Tuning an antibody Fv against the molybdopterin synthase sulfur carrier subunit

The starting design was an antibody Fv set against a helix and the neighbouring loops of its target, the molybdopterin synthase sulfur carrier subunit from Gammaproteobacteria. All structures and binding effects described here were computed, and none was measured.

Target: MIKVLFFAQLKELLQCSQIELSINAPCDVDSLKQQIVNEHPNWQAHLNQNKVLAAVNQTMVDATHLINDGDEVAFFPPVTGG

Starting design: VH: QVQLQESGPGLVKPSETLSLTCTVSGFSVSKYSLHWVRQAPGKGLEWLGVIGSNGITKYNTPFTSRLTISVDTSKNQFSLKLSSVTAADTAVYYCARSDERGLDHWGQGTLVTVSS VL: EIVLTQSPDFQSVTPKEKVTITCRASQSVLIVLHWYQQKPDQSPKLLIKHASTLQSGIPSRFSGSGSGTDFTLTINSLEAEDAATYYCQQKMIGVWTFGQGTKLEIK

Folding the sequences together gives this model.
Amino acid sequence: MIKVLFFAQLKELLQCSQIELSINAPCDVDSLKQQIVNEHPNWQAHLNQNKVLAAVNQTMVDATHLINDGDEVAFFPPVTGG
Amino acid sequence: QVQLQESGPGLVKPSETLSLTCTVSGFSVSKYSLHWVRQAPGKGLEWLGVIGSNGITKYNTPFTSRLTISVDTSKNQFSLKLSSVTAADTAVYYCARSDERGLDHWGQGTLVTVSS
Amino acid sequence: EIVLTQSPDFQSVTPKEKVTITCRASQSVLIVLHWYQQKPDQSPKLLIKHASTLQSGIPSRFSGSGSGTDFTLTINSLEAEDAATYYCQQKMIGVWTFGQGTKLEIK
């Protein structure tokens, strides 16, 4: 079981601040996104963007970070520069 | 340009530890999932394990007690140690990297023979 | 553990022929299934990712389809250089699994 959080514009676009999922850990961020989209097909356009950022347990990560059971995963829109 | 190259002894005695290093260039080992895959002569591909960019490892079930994958970020290398080898561990060993969507770059492979 | 079963194990093919290879997963892998080509004495090469997305630099005669448990790799007009062994692979569960392979030889 993991907790997934959505922040900023992403929270608004999905109309959702968090969900919980059961996963076969460890998995990567890409596999997690595909499972989320499978359960929420109307979120596909928002979550499958290349610019969506991820954090695991409050640390920013890239898409190759492996997620363990009990982790908290947060998704953000990209930060605009400057 | 992205390159991976396996290195290590081509011959290992039974019961000893097989040790290989993958030296990479054109990318940082800290940015990708890094994999070992092997292929026994005339056989199919066998996934051994992965180390994620965060240092978390996952090993294929038959190897959980014998396999260690590690990363040396200062040398831009990652390695495999497989303990207590037998003739069944004779194979070509590949290192590979993964981005989000697959093993997009592979080393050339190195044959390791387990024999007295 | 997810088992990937490919069909056929072996196929003798003629250039310009349309070739179809299948991969069946023992449980759903959604679209997280990839295809690799391995020519004799070479490393595997990624062909198709996420069931149907062509890897950069792969000829358009290759295509993939499917989701869940049933997947297909198609070569629409086979060339002699396509003689190789083809593997499907899934990563939906943290243990990555390859199919047993499908060998294509030229008649």

Binder residues are marked HC for the heavy chain or LC for the light chain, and unmarked residues belong to the target. Numbering runs sequentially along each chain, without an antibody scheme.

The heavy chain mainly held the loops. HC S33, HC S53 and HC N54 hydrogen-bonded to the stretch from T64 to L66, while HC I56 lay against P26, L66 and N68. The light chain covered the helix, with nonpolar side chains around Q34 and Q35, a hydrogen bond from LC H50 to D30, and LC K91 salt-bridged to D28 and D30. This design was the first baseline, and a variant replaced the baseline only by improving on it.

The first variant combined HC G52Q, HC S53M and HC I56Y in CDR-H2. The glycine had grazed T64 and L66, the serine had hydrogen-bonded to T64, and the isoleucine had covered P26, L66 and N68. With these mutations, predicted affinity fell. The variant could not be placed reliably on the target, so its contacts offered no explanation, although all three replacements added bulk.

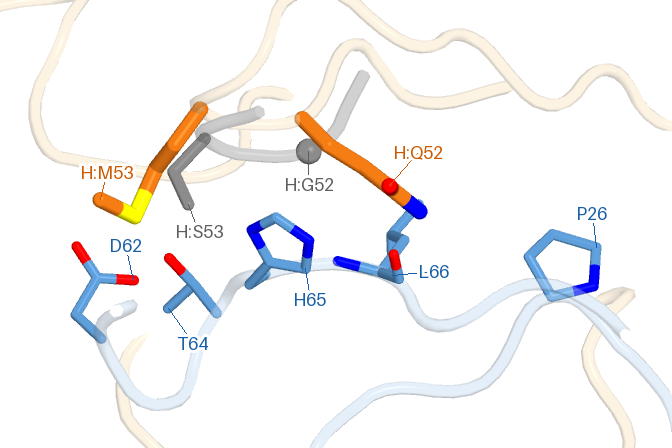
HC S53M and HC G52Q are overlaid on the earlier pose near target T64, H65 and L66, with old side chains gray, new ones orange and target residues blue. Throughout, dashed lines are the polar contacts of just the one model drawn; the text follows the consensus of the predictions, so the two can differ.

HC G52T changed only the glycine beside T64 and L66. Introducing it lowered the predicted affinity, and again no dependable pose emerged. Since both variants that replaced this glycine lost ground, the position may need its small size or its backbone freedom.

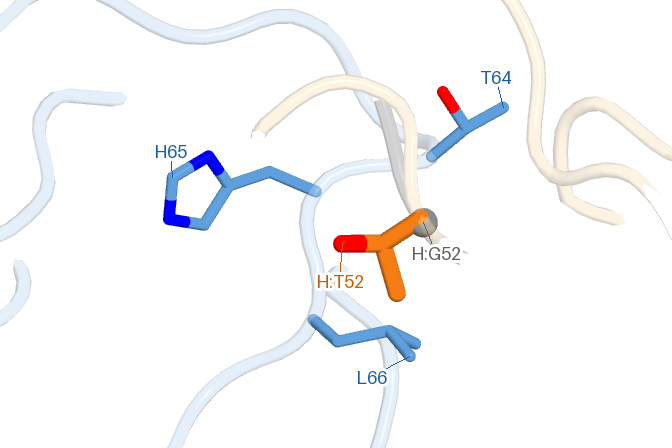
HC G52T is overlaid on the earlier pose beside target T64, H65 and L66.

Next came HC K58R with LC V32L. The lysine in CDR-H2 had rested on P26, and the valine in CDR-L1 on Q34. The direction of predicted binding was upward, and both mutations entered the baseline. The arginine hydrogen-bonded to N68, the leucine reached S31 as well as Q34, and LC L30 gained contact with Q35, although the LC K91 backbone lost its bond to S31. Longer reach may have helped at either site.

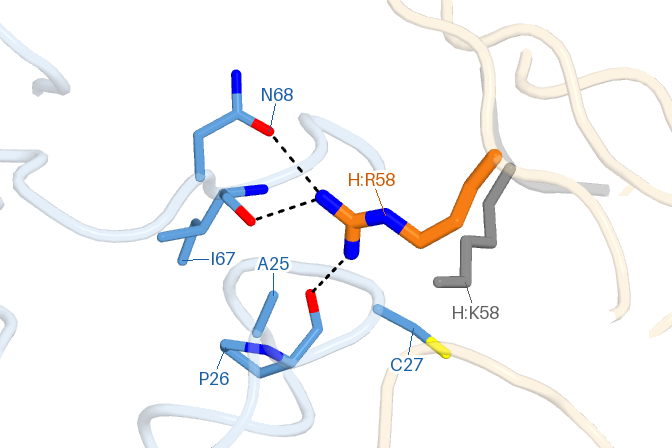
HC K58R is shown with target A25, P26 and N68.

HC R58Y then replaced the arginine that bonded to N68. This mutation decreased the computed affinity. The tyrosine lay against A25, P26 and L66 but made no hydrogen bond to the target, suggesting that ring packing was a poor substitute for a flexible, charged donor here.

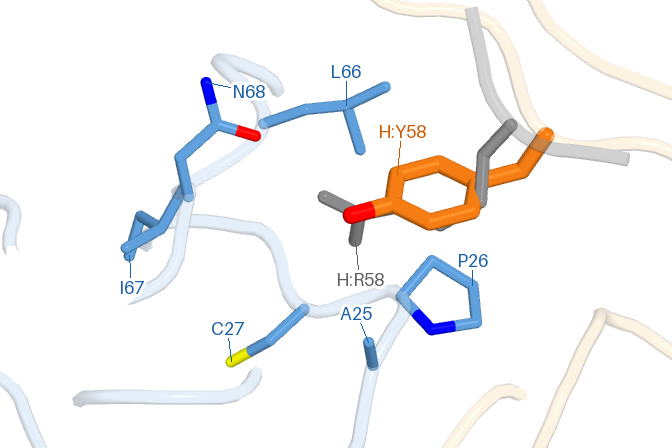
HC R58Y is shown with target A25, P26, L66 and N68.

In CDR-H3, HC R101Y replaced an arginine that only brushed D30. With it, predicted affinity rose, and the variant became the baseline. The tyrosine was just as marginal a contact, so its own interactions did not explain the gain. Elsewhere, HC I56 settled on P26 and HC R58 bonded to N24 and the A25 backbone, which may reflect a shift in how the Fv sat.

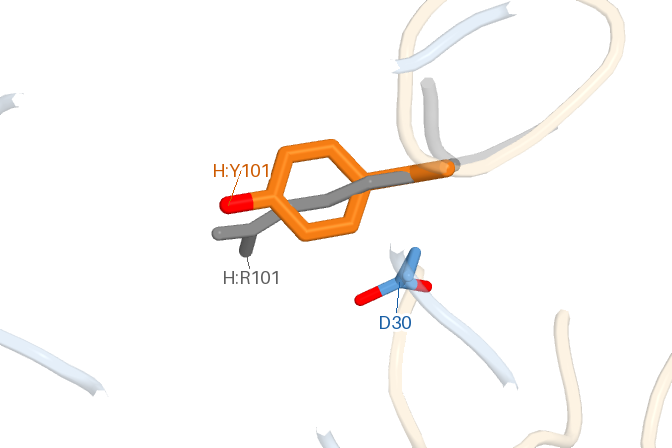
HC R101Y is shown beside target D30.

HC Y32W, HC N54D and LC I93N were made together. The tyrosine had skimmed T64, the asparagine had hydrogen-bonded to H65 and the L66 backbone, and the isoleucine had leaned on N24. Introducing the set lowered predicted affinity sharply. The aspartate kept H65 but lost the L66 bond, plausibly because a carboxylate cannot donate a hydrogen bond as an amide can. The other new residues made only glancing contacts, and HC I56 came away from P26 and L66. No single mutation could be assigned the loss.

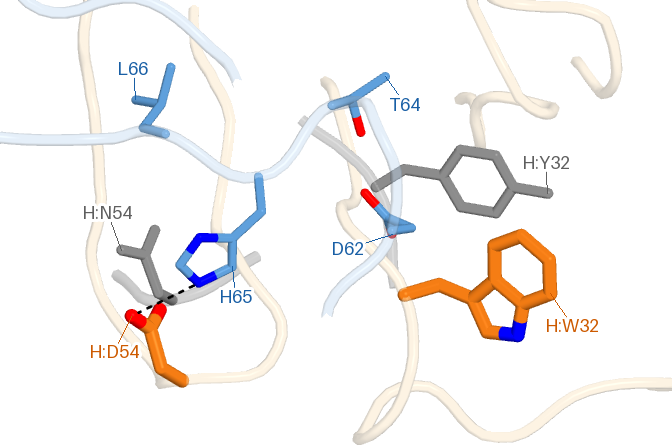
HC N54D and HC Y32W are shown with target D62, T64, H65 and L66.

Another variant paired HC E100Y with LC H50Y. The glutamate had lain against A63, while the histidine had bonded to D30 and touched Q34. Predicted binding moved steeply downward. HC Y100 packed against D30 and A63 and bonded to K33, and LC Y50 both bonded to and packed against D30. Meanwhile, CDR-H2 lost contacts with L66, P26 and N24. The rings may have crowded the charged D30 and pulled the binder off the loops, a cost that local gains can hide.

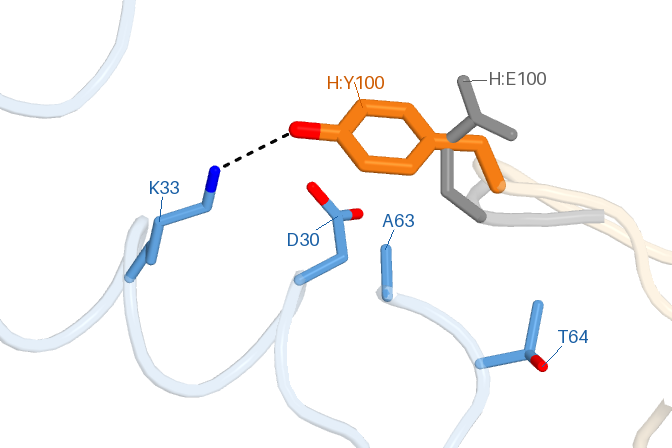
HC E100Y is shown with target D30, K33, A63 and T64.

HC S33Q lengthened the CDR-H1 residue that bonded to the T64 backbone. The mutation decreased modelled affinity. Glutamine kept that bond, packed against T64 and added a bond to D28, but HC I56 left P26 and HC R58 lost its bonds to N24 and A25. The longer side chain probably made its contacts at the expense of CDR-H2.

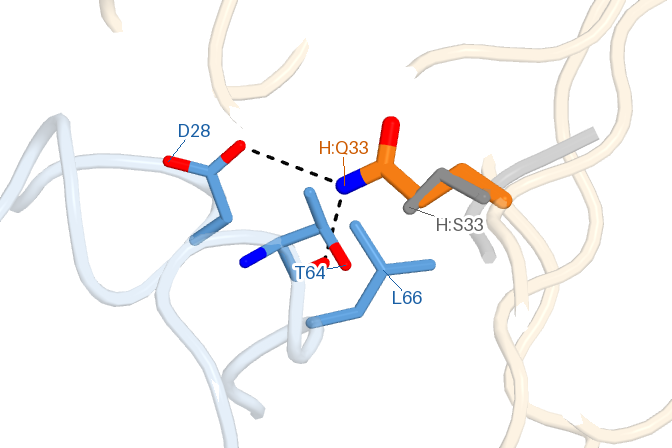
HC S33Q is shown with target D28, T64 and L66.

LC L30G and LC G94K came as a pair. The leucine had rested on Q35 and N38, and the glycine in CDR-L3 had shared a backbone-to-backbone hydrogen bond with N24. With both mutations, predicted affinity fell. LC G30 scarcely reached Q34, and LC K94 touched A25 but gave up the N24 bond. HC R58 also lost its bonds to N24 and A25, suggesting a disturbed fit along that loop.

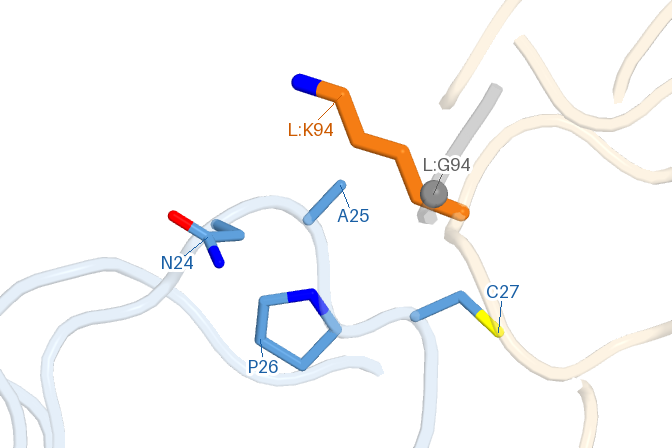
LC G94K is shown with target N24, A25, P26 and C27.

LC G94N changed only the glycine bonded to N24. Introducing it lowered the computed affinity. The asparagine lay on P26, the backbone bond disappeared, and HC R58 traded its bonds to N24 and A25 for one to N68. Lysine and asparagine had now accompanied similar losses, so close backbone pairing here probably depended on glycine.

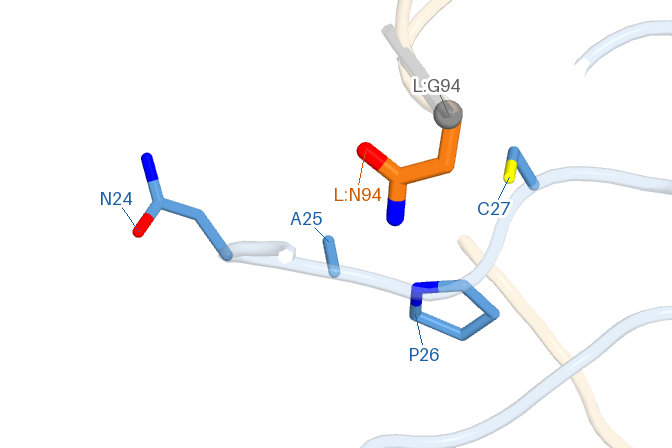
LC G94N is shown with target N24, A25, P26 and C27.

LC L30G was then made alone, removing the leucine from Q35 and N38. Predicted binding moved upward, and the mutation joined the baseline. The glycine hardly touched Q34, but across the interface HC S53 gained packing and backbone hydrogen bonds at T64, while HC S33 lost its bond there. Trimming CDR-L1 may have let the Fv settle differently. The result also pointed to LC G94K as the likely liability in the earlier pair.

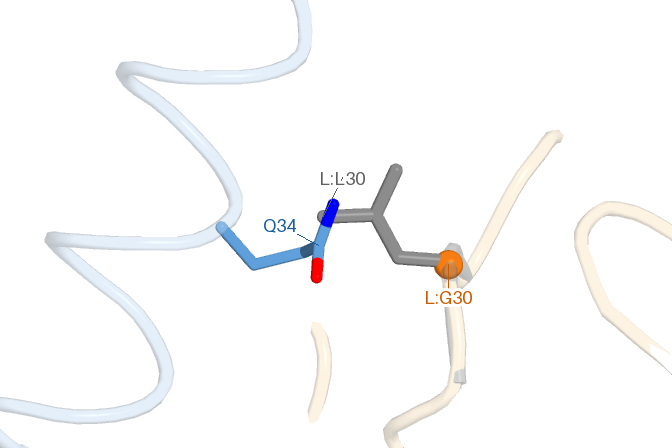
LC L30G is shown near target Q34, with the old binder overlaid on the new pose.

HC S33N replaced a serine that by now simply rested against T64. It decreased the predicted affinity. The asparagine bonded to the T64 backbone, but HC S53 lost its own bonds to that residue. As with glutamine, a larger amide at this position appeared to displace useful contacts nearby.

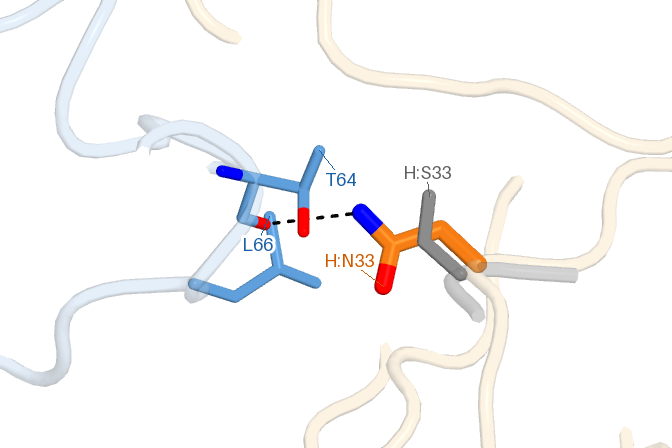
HC S33N is shown with target T64 and L66.

HC R58K restored the original lysine where arginine had been packing on A25 and P26 and bonding to their backbones and to N24. With this reversion, modelled affinity fell. Lysine kept those contacts except for the bond to the P26 backbone. Arginine's broad guanidinium group can donate in several directions, which probably suited this loop better than either lysine or tyrosine.

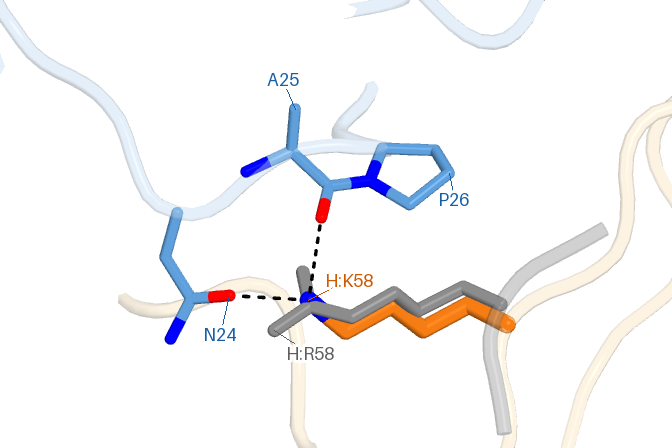
HC R58K is shown with target N24, A25 and P26.

LC V95I enlarged a CDR-L3 residue in faint contact with N24. Introducing it kept predicted affinity about the same, and the baseline stood. Isoleucine remained equally peripheral, so the extra carbon apparently found nothing to engage.

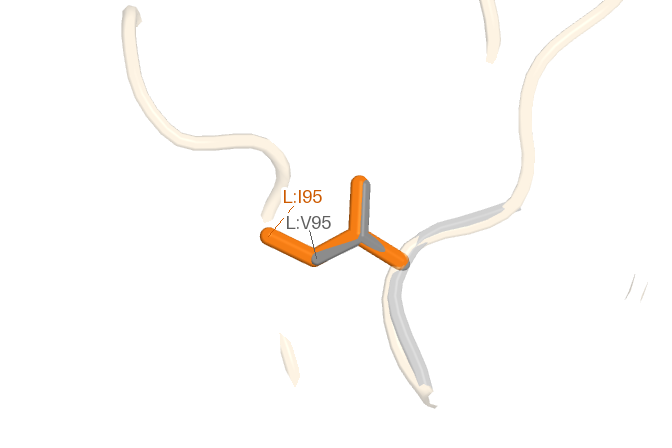
LC V95I is shown, with no target residue close enough to be drawn.

LC L32H and LC M92F both faced the helix. The leucine had covered D30 and Q34, while the methionine had packed along Q34 and Q35 and bonded through its backbone to S31 and Q35. The direction of predicted binding was sharply downward. Histidine added a bond to Q34, but phenylalanine lacked the backbone bonds, and LC H50 lost its bond to D30. One or both rigid rings may have fitted the helix less well than the aliphatic chains.

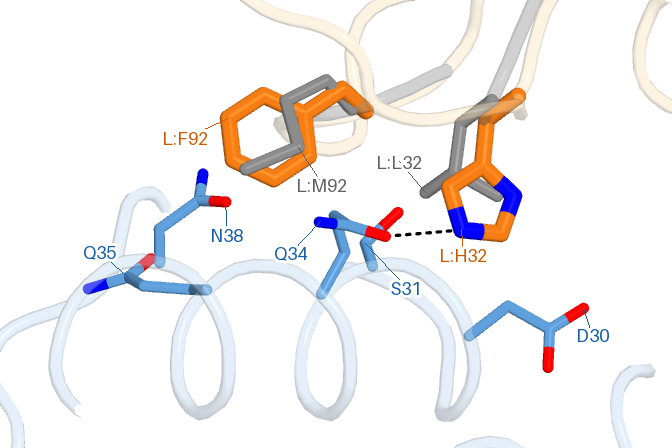
LC M92F and LC L32H are shown with target D30, S31, Q34, Q35 and N38.

HC E100H, LC M92Y and LC W96R were combined next. The glutamate had grazed D30 and A63, the methionine had held the helix as before, and the tryptophan had barely met D28. The set left predicted affinity essentially unchanged and was not kept. Histidine packed on D62 and A63 and bonded to the A63 backbone, tyrosine retained the backbone bonds and added a bond to N38, and arginine stayed marginal to D28. The cost of desolvating polar groups may have offset the gains. A ring at LC position 92 was evidently tolerable in this combination.

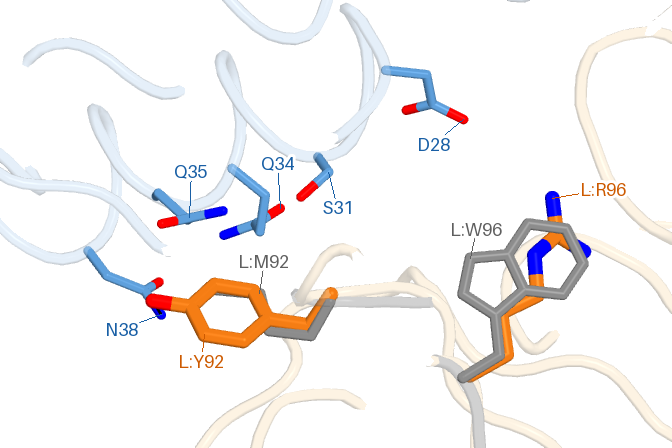
LC M92Y and LC W96R are shown with target D28, S31, Q34, Q35 and N38.

HC K31S shortened a CDR-H1 lysine that only skimmed T64. With it, computed affinity stayed about where it was, and the baseline was retained. Serine was similarly remote from T64, suggesting that neither side chain contributed much.

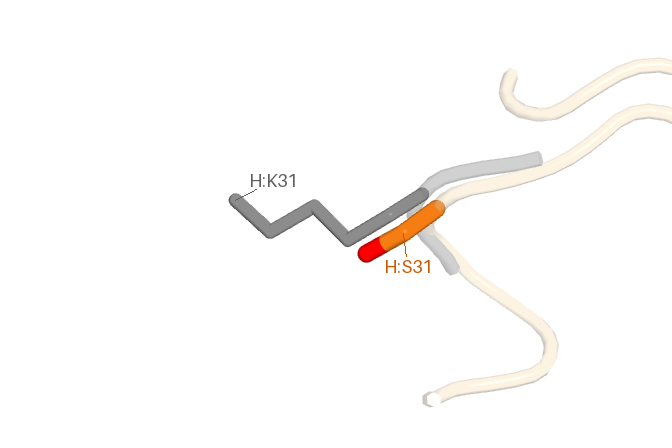
HC K31S is shown, with no target residue near enough to be drawn.

HC S98V was combined with LC M92L and LC I93T. The serine in CDR-H3 had made no consistent target contact, the methionine had lain along Q34 and Q35, and the isoleucine had touched N24. Introducing these mutations raised predicted affinity, and all three entered the baseline. Valine packed against T64, while leucine and threonine preserved their predecessors' contacts. HC Y101 settled onto D30 and A63, and HC S33 regained the T64 backbone as HC S53 lost its bonds to T64. Closer CDR-H3 packing was a plausible cause, although no mutation was tested separately.

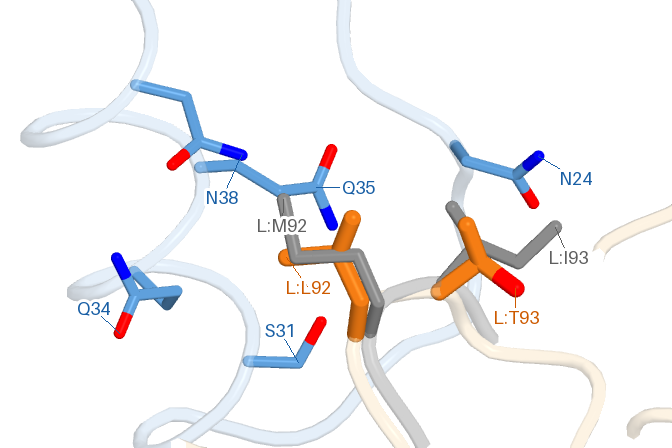
LC M92L and LC I93T are shown with target N24, S31, Q34, Q35 and N38.

That variant was the best overall, with a confidently modelled interface and far better predicted binding than the start. It carried HC K58R, HC S98V, HC R101Y, LC L30G, LC V32L, LC M92L and LC I93T.

Final design: VH: QVQLQESGPGLVKPSETLSLTCTVSGFSVSKYSLHWVRQAPGKGLEWLGVIGSNGITRYNTPFTSRLTISVDTSKNQFSLKLSSVTAADTAVYYCARVDEYGLDHWGQGTLVTVSS VL: EIVLTQSPDFQSVTPKEKVTITCRASQSVGILLHWYQQKPDQSPKLLIKHASTLQSGIPSRFSGSGSGTDFTLTINSLEAEDAATYYCQQKLTGVWTFGQGTKLEIK

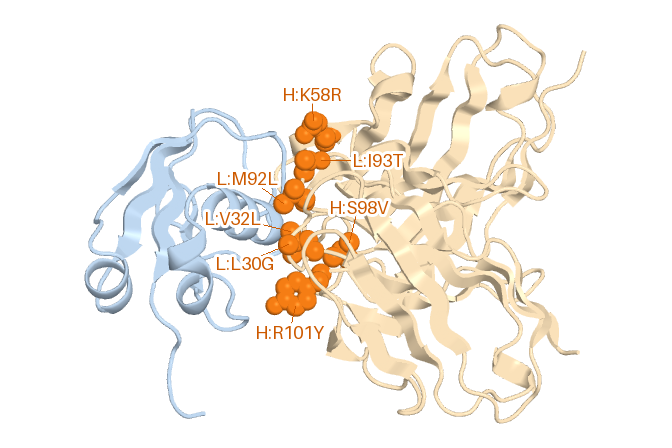
The whole final complex is shown with the target pale blue, the binder pale orange and the side chains that differ from the start as orange spheres.

On the target's loops, the predictions favored hydrogen-bonding groups backed by compact nonpolar packing. Arginine was preferred at HC 58, where it spanned N24 to P26. In the best model, HC N54 bonded to H65 and the L66 backbone, HC V50 and HC I56 covered L66, HC V98 met T64, and LC T93 met N24. Around the acidic D28 and D30, the favored arrangement was the positive charge of LC K91, a hydrogen bond from LC H50 and the ring of HC Y101. Along the helix from S31 to Q35, it was leucine at LC 32 and LC 92, with glycine at LC 30.

The predictions argued against enlarging HC S33, HC G52 or LC G94. They strongly disfavored the combination that put an acid at HC 54, the paired tyrosines at HC 100 and LC 50, and histidine at LC 32 together with phenylalanine at LC 92. Added contacts often failed to improve predicted binding, particularly when they cost hydrogen bonds to the target's loop backbones.